Engineer: The target is a DUF3368 domain-containing protein from Cyanophyceae.

Target sequence: MIDEQLGRQIAIEHNLKITGILGILIEAKRQGFIPLVKPILDDLINIAQFWVNPSLYNRILSIVRES

Starting nanobody, numbered sequentially like the target: QVQLQESGGGLVQPGGSLRLSCIASGRTSGIASIGWFRQVPGKERTFVSGILILSGGTYYVNSVKGRFTISRDRAKNTVYLQMNSLKPEDTAVYYCAALDLLEIRPYWGQGTQVTVSS

The predicted pose of the binder on its target:
Amino acid sequence: MIDEQLGRQIAIEHNLKITGILGILIEAKRQGFIPLVKPILDDLINIAQFWVNPSLYNRILSIVRES
Amino acid sequence: QVQLQESGGGLVQPGGSLRLSCIASGRTSGIASIGWFRQVPGKERTFVSGILILSGGTYYVNSVKGRFTISRDRAKNTVYLQMNSLKPEDTAVYYCAALDLLEIRPYWGQGTQVTVSS
């Protein structure tokens, strides 16, 4: 959990459904569980090596008003 | 699934300090963030501070910036909230929460009472 290598291992070992994760992040912000989606999304892309289409990335940030 | 256990609350005078601890156990892989929330009776829980698990980035609500510091000890699976310069308006039950991307839900600890009173 606190070890960033474990987060990378989860992303590599599981065929995570990226659209489901993005939906979770949007809903988590809407319900007030996180203040911002962008930092988590950027960590997933840059550290956990998730690939997100650039237009989808921009759309998600627009939906959560963080563009 | 992850289990969270808070500790460190108590009674303190204005201007005092407390350190809250949140120990995570069970399955901790897949946790994107851990944060602190607080709740005054009759009101909704509000965000206080959070830490991103992958990068270590931190963020705070404006009312606690400069007074509270969130940190972690990876070896102990523990997140801390150091609360300095405490004010009566900081009085609340403080909850630790984890955003778990694998279980599609947040997890909450049991809460720890912080009371700031002269």

The structures and effects here are computational, so every verdict comes from a prediction rather than an assay.

Does the binder's L52→G mutant lose or gain affinity relative to the starting design?

Analyst: It is predicted to lose affinity. L52, in CDR2, rests against P39 and I40 on a target helix. Glycine has no side chain to cover that nonpolar surface and makes the backbone more flexible, which may be why the mutant has no reliable pose. We keep leucine.

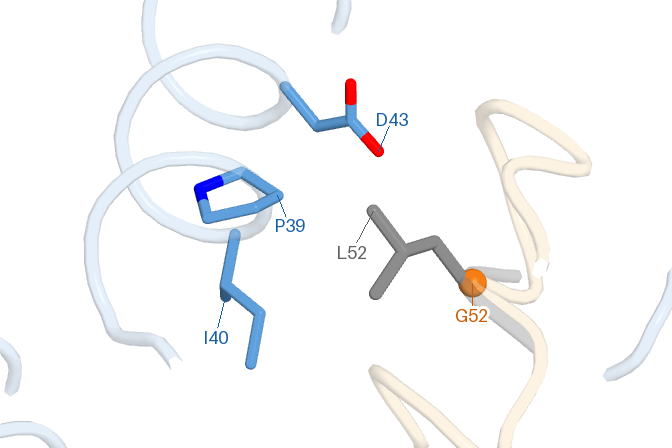
L52→G is overlaid on the earlier pose near target P39, I40 and D43, with the old side chain gray, the new one orange and target residues blue. Only one of the repeated predictions is pictured each time, with dashes for its possible hydrogen bonds; some don't hold up in repeat predictions, and the text doesn't count them.

Engineer: How does A32→S in the binder's CDR1 change affinity?

Analyst: It probably lowers it. A32 only grazes target I40, yet with serine the complex cannot be placed with confidence. A hydroxyl may be unwelcome in nonpolar surroundings, but so light a contact does not really explain the loss. Alanine stays.

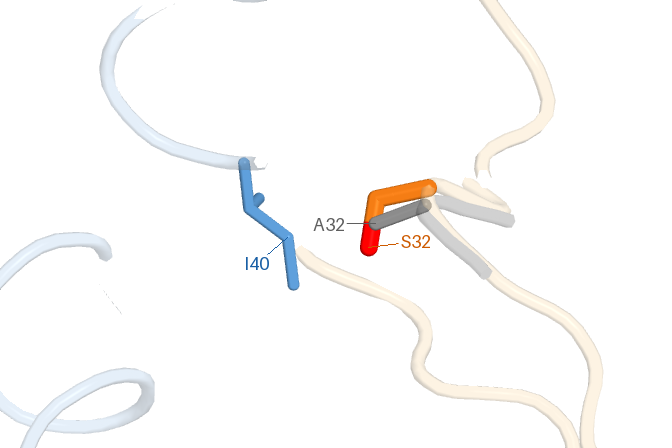
A32→S is shown beside target I40.

Engineer: How would you rate S33→W, also in the binder's CDR1?

Analyst: Highly beneficial, by the prediction. Serine hardly reaches target I34 and I40. Tryptophan lies against the target's F33, I34 and P35 loop as well as I40, and hydrogen-bonds to the backbone of target F33. Binder Y59 also picks up target P39. The indole seems to fill an underused hydrophobic site while supplying a hydrogen-bond donor. This mutant becomes the working design.

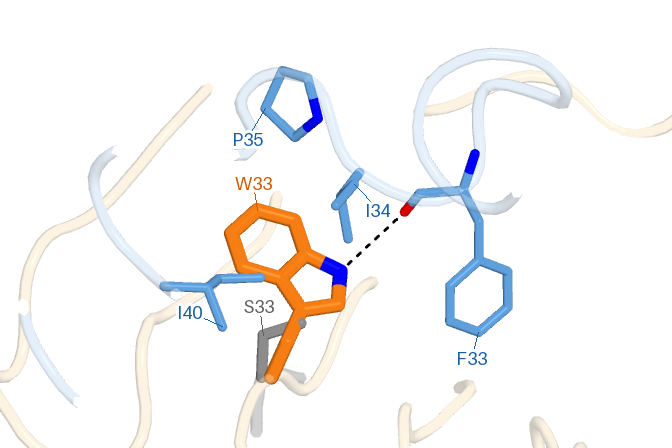
S33→W is shown with target F33, I34, P35 and I40.

Engineer: Does G56→D in the binder's CDR2 leave affinity intact?

Analyst: Yes, predicted affinity is about the same. Neither glycine nor aspartate makes a lasting contact with the target, so the new charge probably faces solvent. Binder I104 loses touch with target I24 at no evident cost. With nothing gained, we keep glycine.

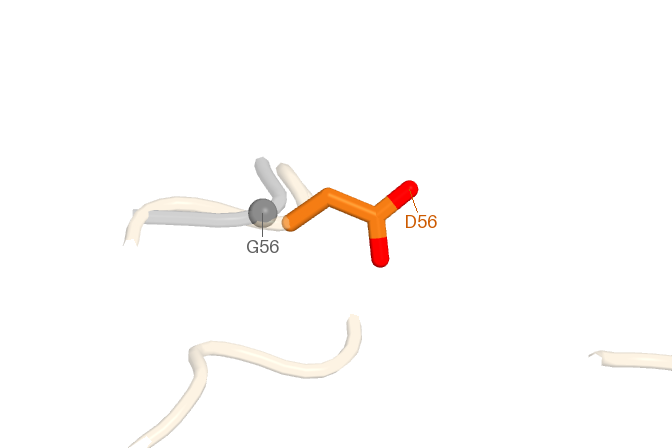
G56→D is shown with no target residue close enough to draw.

Engineer: Is affinity lost or gained with L101→F in the binder's CDR3?

Analyst: It is lost, according to the prediction. L101 sits against target L44. Phenylalanine touches I21 and F50 as well, but the binder shifts its pose. I infer that the ring fits only by displacing the rest of the interface, so a longer reach need not mean a better fit. Leucine stays.

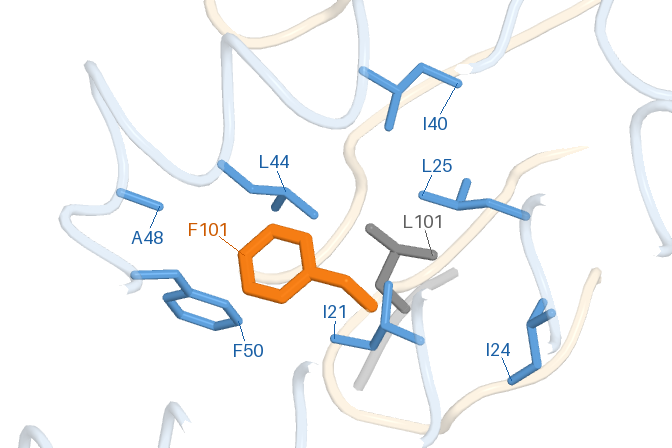
L101→F is shown among target residues including I21, L44 and F50.

Engineer: What does the binder's W33→E do to affinity?

Analyst: It probably lowers it sharply. Tryptophan covers target F33, I34, P35 and I40, whereas the glutamate mutant has no dependable pose. A carboxylate is costly to bury against those side chains, and it cannot donate a hydrogen bond to the target backbone. The mutation is dropped.

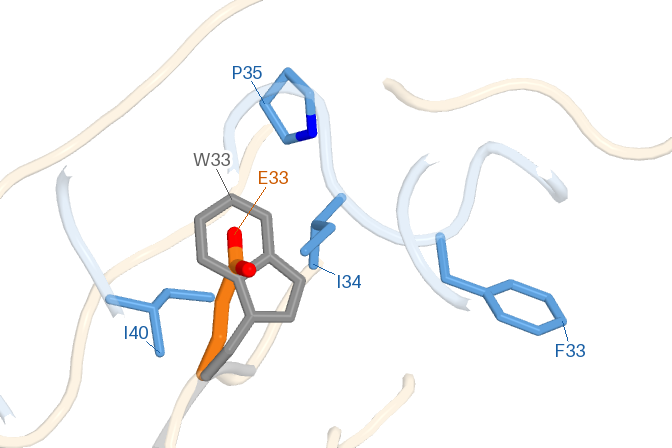
W33→E is shown with target F33, I34, P35 and I40.

Engineer: How do you rate W33→Y + S55→M in the binder?

Analyst: Very harmful to binding, most likely. W33 anchors against the target's F33 loop, and S55 in CDR2 hydrogen-bonds to target D43 through both backbone and side chain. With the pair changed, no convincing pose emerges. Tyrosine is aromatic but puts its donor elsewhere, and methionine lacks serine's hydroxyl. Either could be responsible, and we take neither.

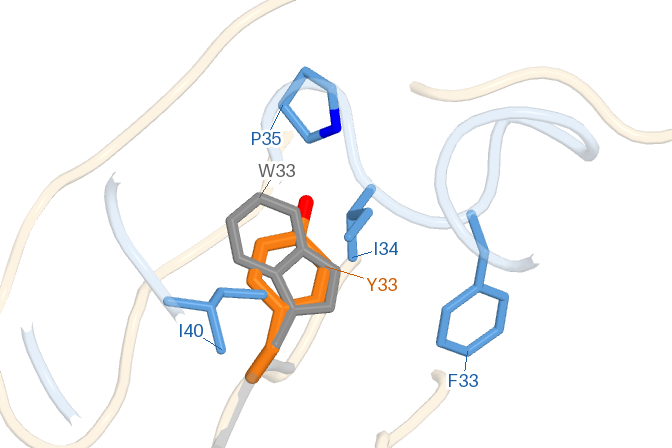
W33→Y is overlaid on the earlier pose near target F33, I34, P35 and I40.

Engineer: Does affinity survive L54→V in the binder's CDR2?

Analyst: No, predicted affinity drops steeply. L54 lies across D43 and I47 on the target helix, and with valine the binder's placement becomes uncertain. Valine is hydrophobic too, but it is shorter and branches next to the backbone, so it probably cannot match leucine's fit. We keep leucine.

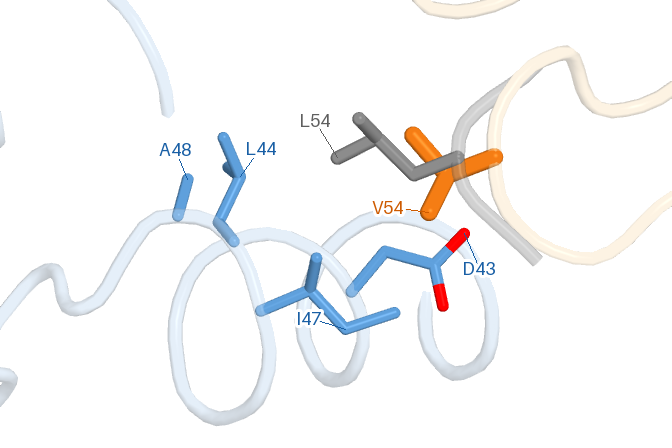
L54→V is shown near target D43, L44, I47 and A48.

Engineer: Does the binder lose or gain affinity with L52→F?

Analyst: It is expected to lose affinity. Phenylalanine meets the same target residues as leucine, P39 and I40, while binder Y59 loses its contact with P39. The rigid ring apparently adds no partner and may crowd a neighbor. Leucine stays in the working design.

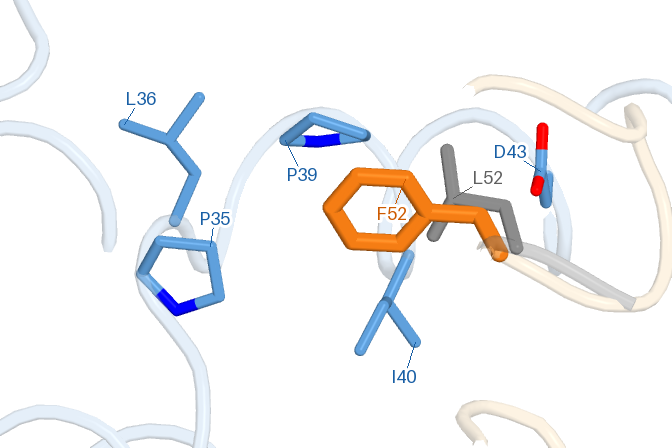
L52→F is shown among target residues including P35, P39 and I40.

Engineer: How does the binder's S55→K affect affinity?

Analyst: It probably lowers it a great deal. Lysine might seem a natural partner for target D43, but no salt bridge appears. It simply lies against D43 and I47, both of serine's hydrogen bonds disappear, and binder L54 loses I47. The site seems to suit a short polar group better than a long charged one. Serine stays.

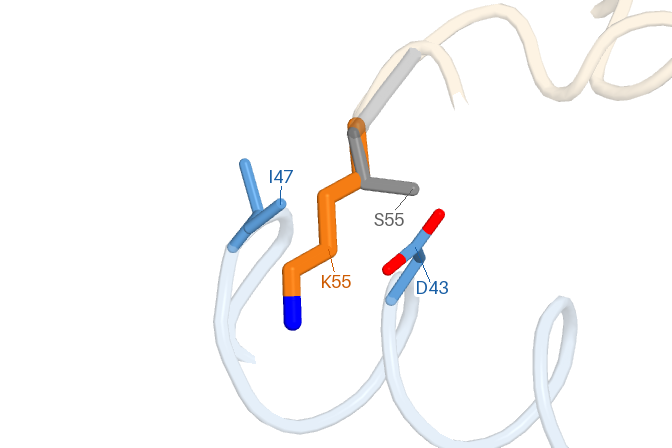
S55→K is shown with target D43 and I47.

Engineer: What is your rating of L54→F + G56→D in the binder?

Analyst: Strongly harmful, in the prediction. L54 normally contacts target D43 and I47, G56 has no steady partner, and the double mutant yields no trustworthy pose. Since G56→D alone is about neutral, phenylalanine is the likelier cause. Taken with the valine result, this suggests position 54 needs leucine's shape as well as its hydrophobicity. Neither mutation is kept.

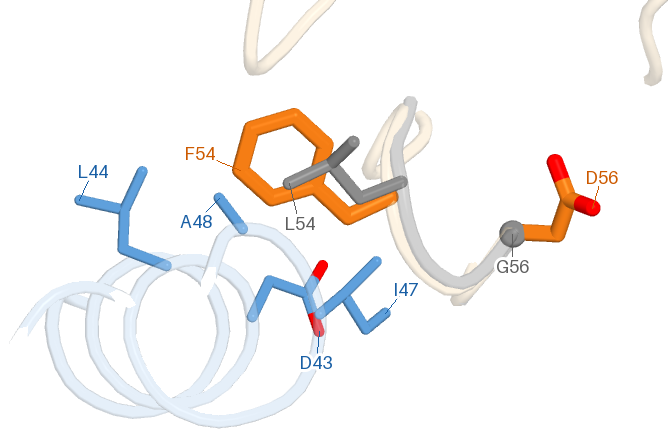
L54→F + G56→D is overlaid on the earlier pose near target D43, L44, I47 and A48.

Engineer: Does A97→I + L99→F in the binder's CDR3 leave affinity intact?

Analyst: No, computed affinity falls a long way. Isoleucine touches target F33 as alanine does, and phenylalanine adds target I34 to leucine's A28 and F33. But binder W33 loses its hydrogen bond and its packing against target F33 and I34. The added bulk seems to push that anchor aside, though this pair cannot show which mutation does it. Both are dropped.

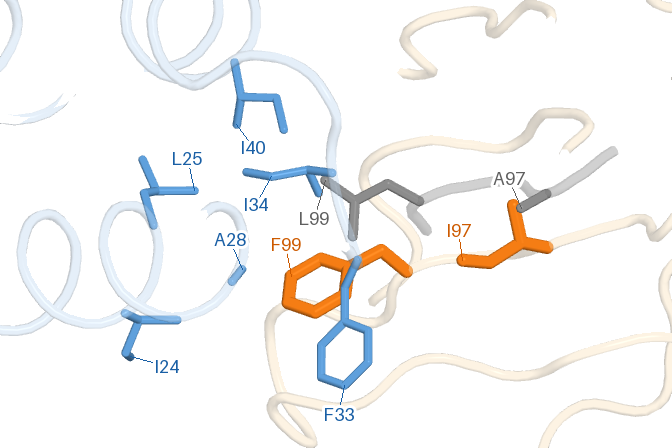
A97→I + L99→F is shown among target residues including A28, F33 and I34.

Engineer: Is the binder's P106→L a loss or a gain in affinity?

Analyst: It is a predicted gain. Proline, in CDR3, contacts only target F33, while leucine bridges F33 and the helical residue I24. Binder L99 now reaches I24 too, and binder I104 gains target G20 and I21. The longer side chain, perhaps helped by a freer backbone, seems to let CDR3 settle along that hydrophobic helix. L106 joins W33 in the working design.

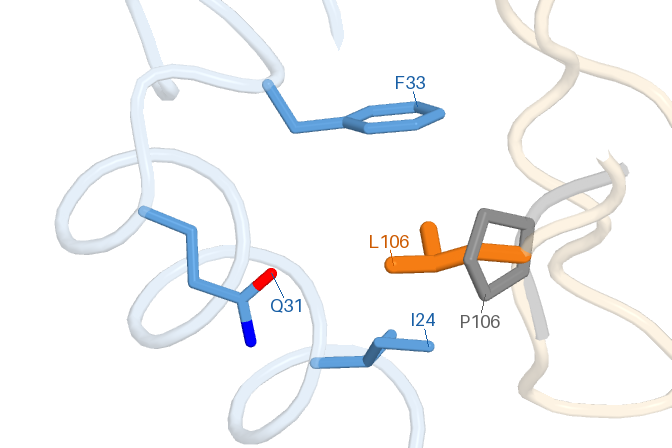
P106→L is shown with target I24, Q31 and F33.

Engineer: How does R105→K, next to it in the binder, change affinity?

Analyst: It probably leaves it unchanged. Arginine and lysine both just brush target I24. The swap preserves a flexible, positively charged side chain at a position with little direct contact, which plausibly explains the tolerance. We keep arginine.

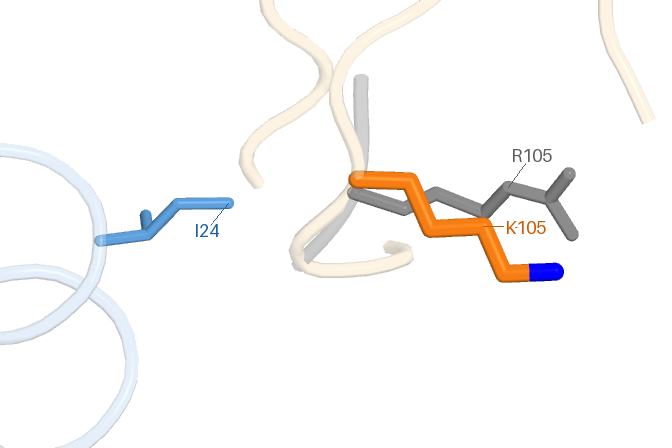
R105→K is shown beside target I24.

Engineer: How would you rate the binder's L99→F on its own?

Analyst: Very harmful, the prediction says. In the working design L99 nestles against target I24 and F33, and with phenylalanine the binder finds no well-defined pose. A rigid ring is probably too bulky here. That suggests L99→F could account for the earlier loss alongside A97→I, although the background now includes L106. We reject it.

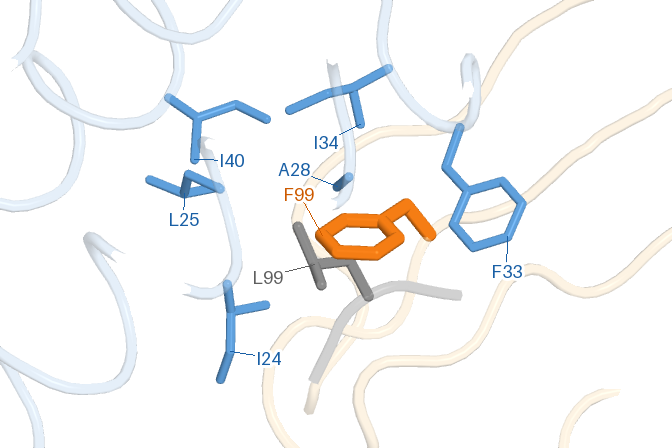
L99→F is shown among target residues including I24, A28 and F33.

Engineer: Does L52→R + L99→M leave the binder's affinity where it is?

Analyst: No, predicted affinity increases. Arginine keeps leucine's packing on target P39 and I40 and adds a salt bridge to D43. Methionine gives up target I24, keeps F33, and gains L25, I34 and I40. Binder L54 picks up target L44, while binder S55 loses its backbone hydrogen bond to D43 and binder Y59 loses P39.

Both new side chains are long and flexible, so they may adapt where phenylalanine cannot. Neither is tested alone, so the credit belongs to the pair, and both enter the working design.

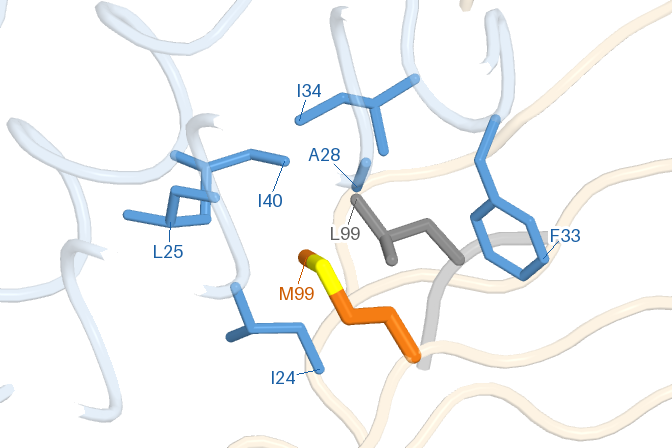
L99→M is shown among target residues including L25, F33, I34 and I40.

Engineer: Does the binder's R105→W mutant lose or gain affinity?

Analyst: It is predicted to lose a great deal. Tryptophan, like arginine, only skims target I24, so its own contacts do not explain the result. Elsewhere, binder M99 loses target F33 and I34, and binder L54 loses L44, although binder R52 gains packing on D43 and Y59 regains P39. Since lysine is tolerated, the bulky ring or the missing charge may unsettle CDR3. Arginine stays.

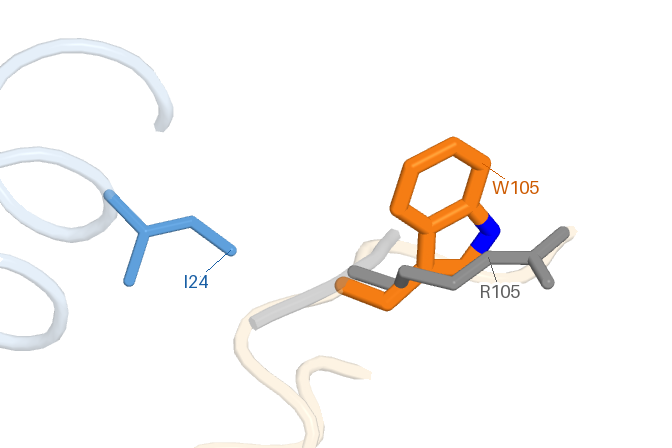
R105→W is shown beside target I24.

Engineer: What does S29→A in the binder's CDR1 do to affinity?

Analyst: Probably very little. Serine lightly touches target L6 and Q9, and alanine just L6. The hydroxyl makes no hydrogen bond to the target, so there seems little to lose by removing it. The working design keeps serine.

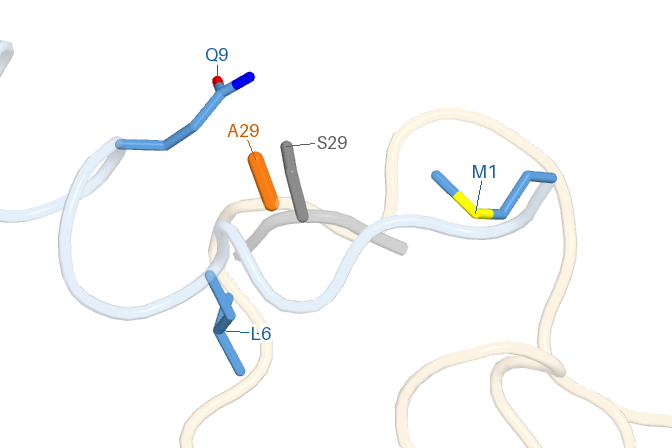
S29→A is shown near target M1, L6 and Q9.

Engineer: How do you rate L102→M in the binder's CDR3?

Analyst: Neutral for binding, most likely. Leucine makes only glancing contact with target E13, and methionine has no consistent partner. This position appears to lie at the edge of the interface, where exchanging one hydrophobic chain for another matters little. Leucine stays.

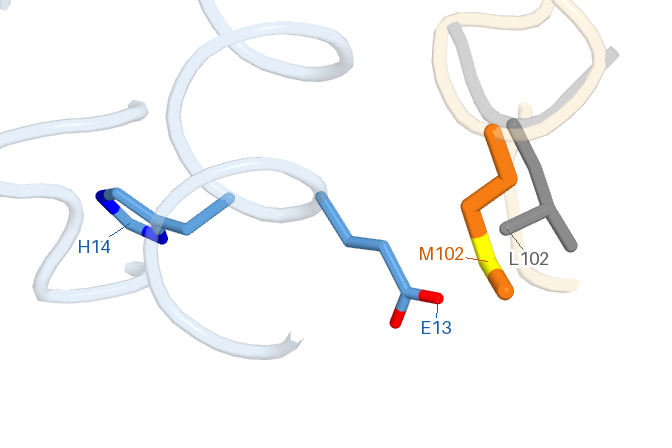
L102→M is shown near target E13 and H14.

Engineer: Which design comes out best overall?

Analyst: The one carrying S33→W + L52→R + L99→M + P106→L. It has a confidently modelled interface and is predicted to bind far better than the starting design.

Its sequence is: QVQLQESGGGLVQPGGSLRLSCIASGRTSGIAWIGWFRQVPGKERTFVSGIRILSGGTYYVNSVKGRFTISRDRAKNTVYLQMNSLKPEDTAVYYCAAMDLLEIRLYWGQGTQVTVSS

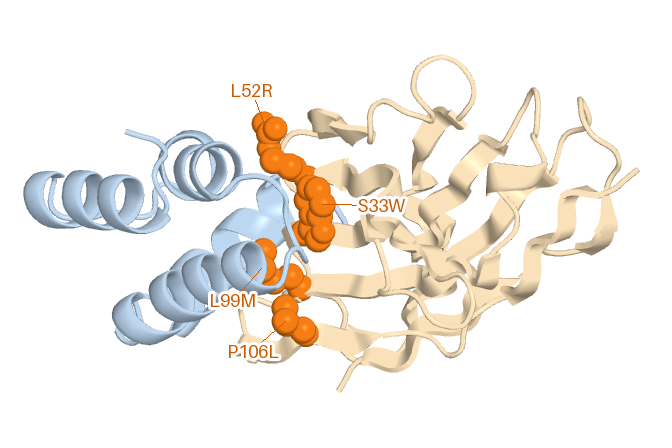
The final complex is shown with the target pale blue, the binder pale orange and the side chains that differ from the start as orange spheres.

Engineer: What does this target want from a binder?

Analyst: The predictions favor well-fitted hydrophobic cover of the target's F33, I34 and P35 loop and the helices beside it. Binder W33 is central, combining a broad ring with a hydrogen bond to the target backbone. The binder's framework residues F37 and W108 also meet target F33, while its F47 and Y59 meet P35. In CDR3, aliphatic or flexible side chains are favored: M99 against target L25, F33, I34 and I40, L101 against I21 and L44, and I104 and L106 around I24.

Target D43 is the main polar foothold. The favored arrangement has binder S55 hydrogen-bonding to it, L54 packing alongside, and R52, introduced together with M99, reaching across P39 and I40 to form a salt bridge.

The predictions argue against phenylalanine at binder positions 52, 99 and 101, and probably 54, and against shrinking 52 to glycine or 54 to valine. They also disfavor serine at 32, glutamate at 33, lysine at 55 and tryptophan at 105. The changes tried at peripheral positions 29, 56 and 102 are tolerated but bring no predicted gain.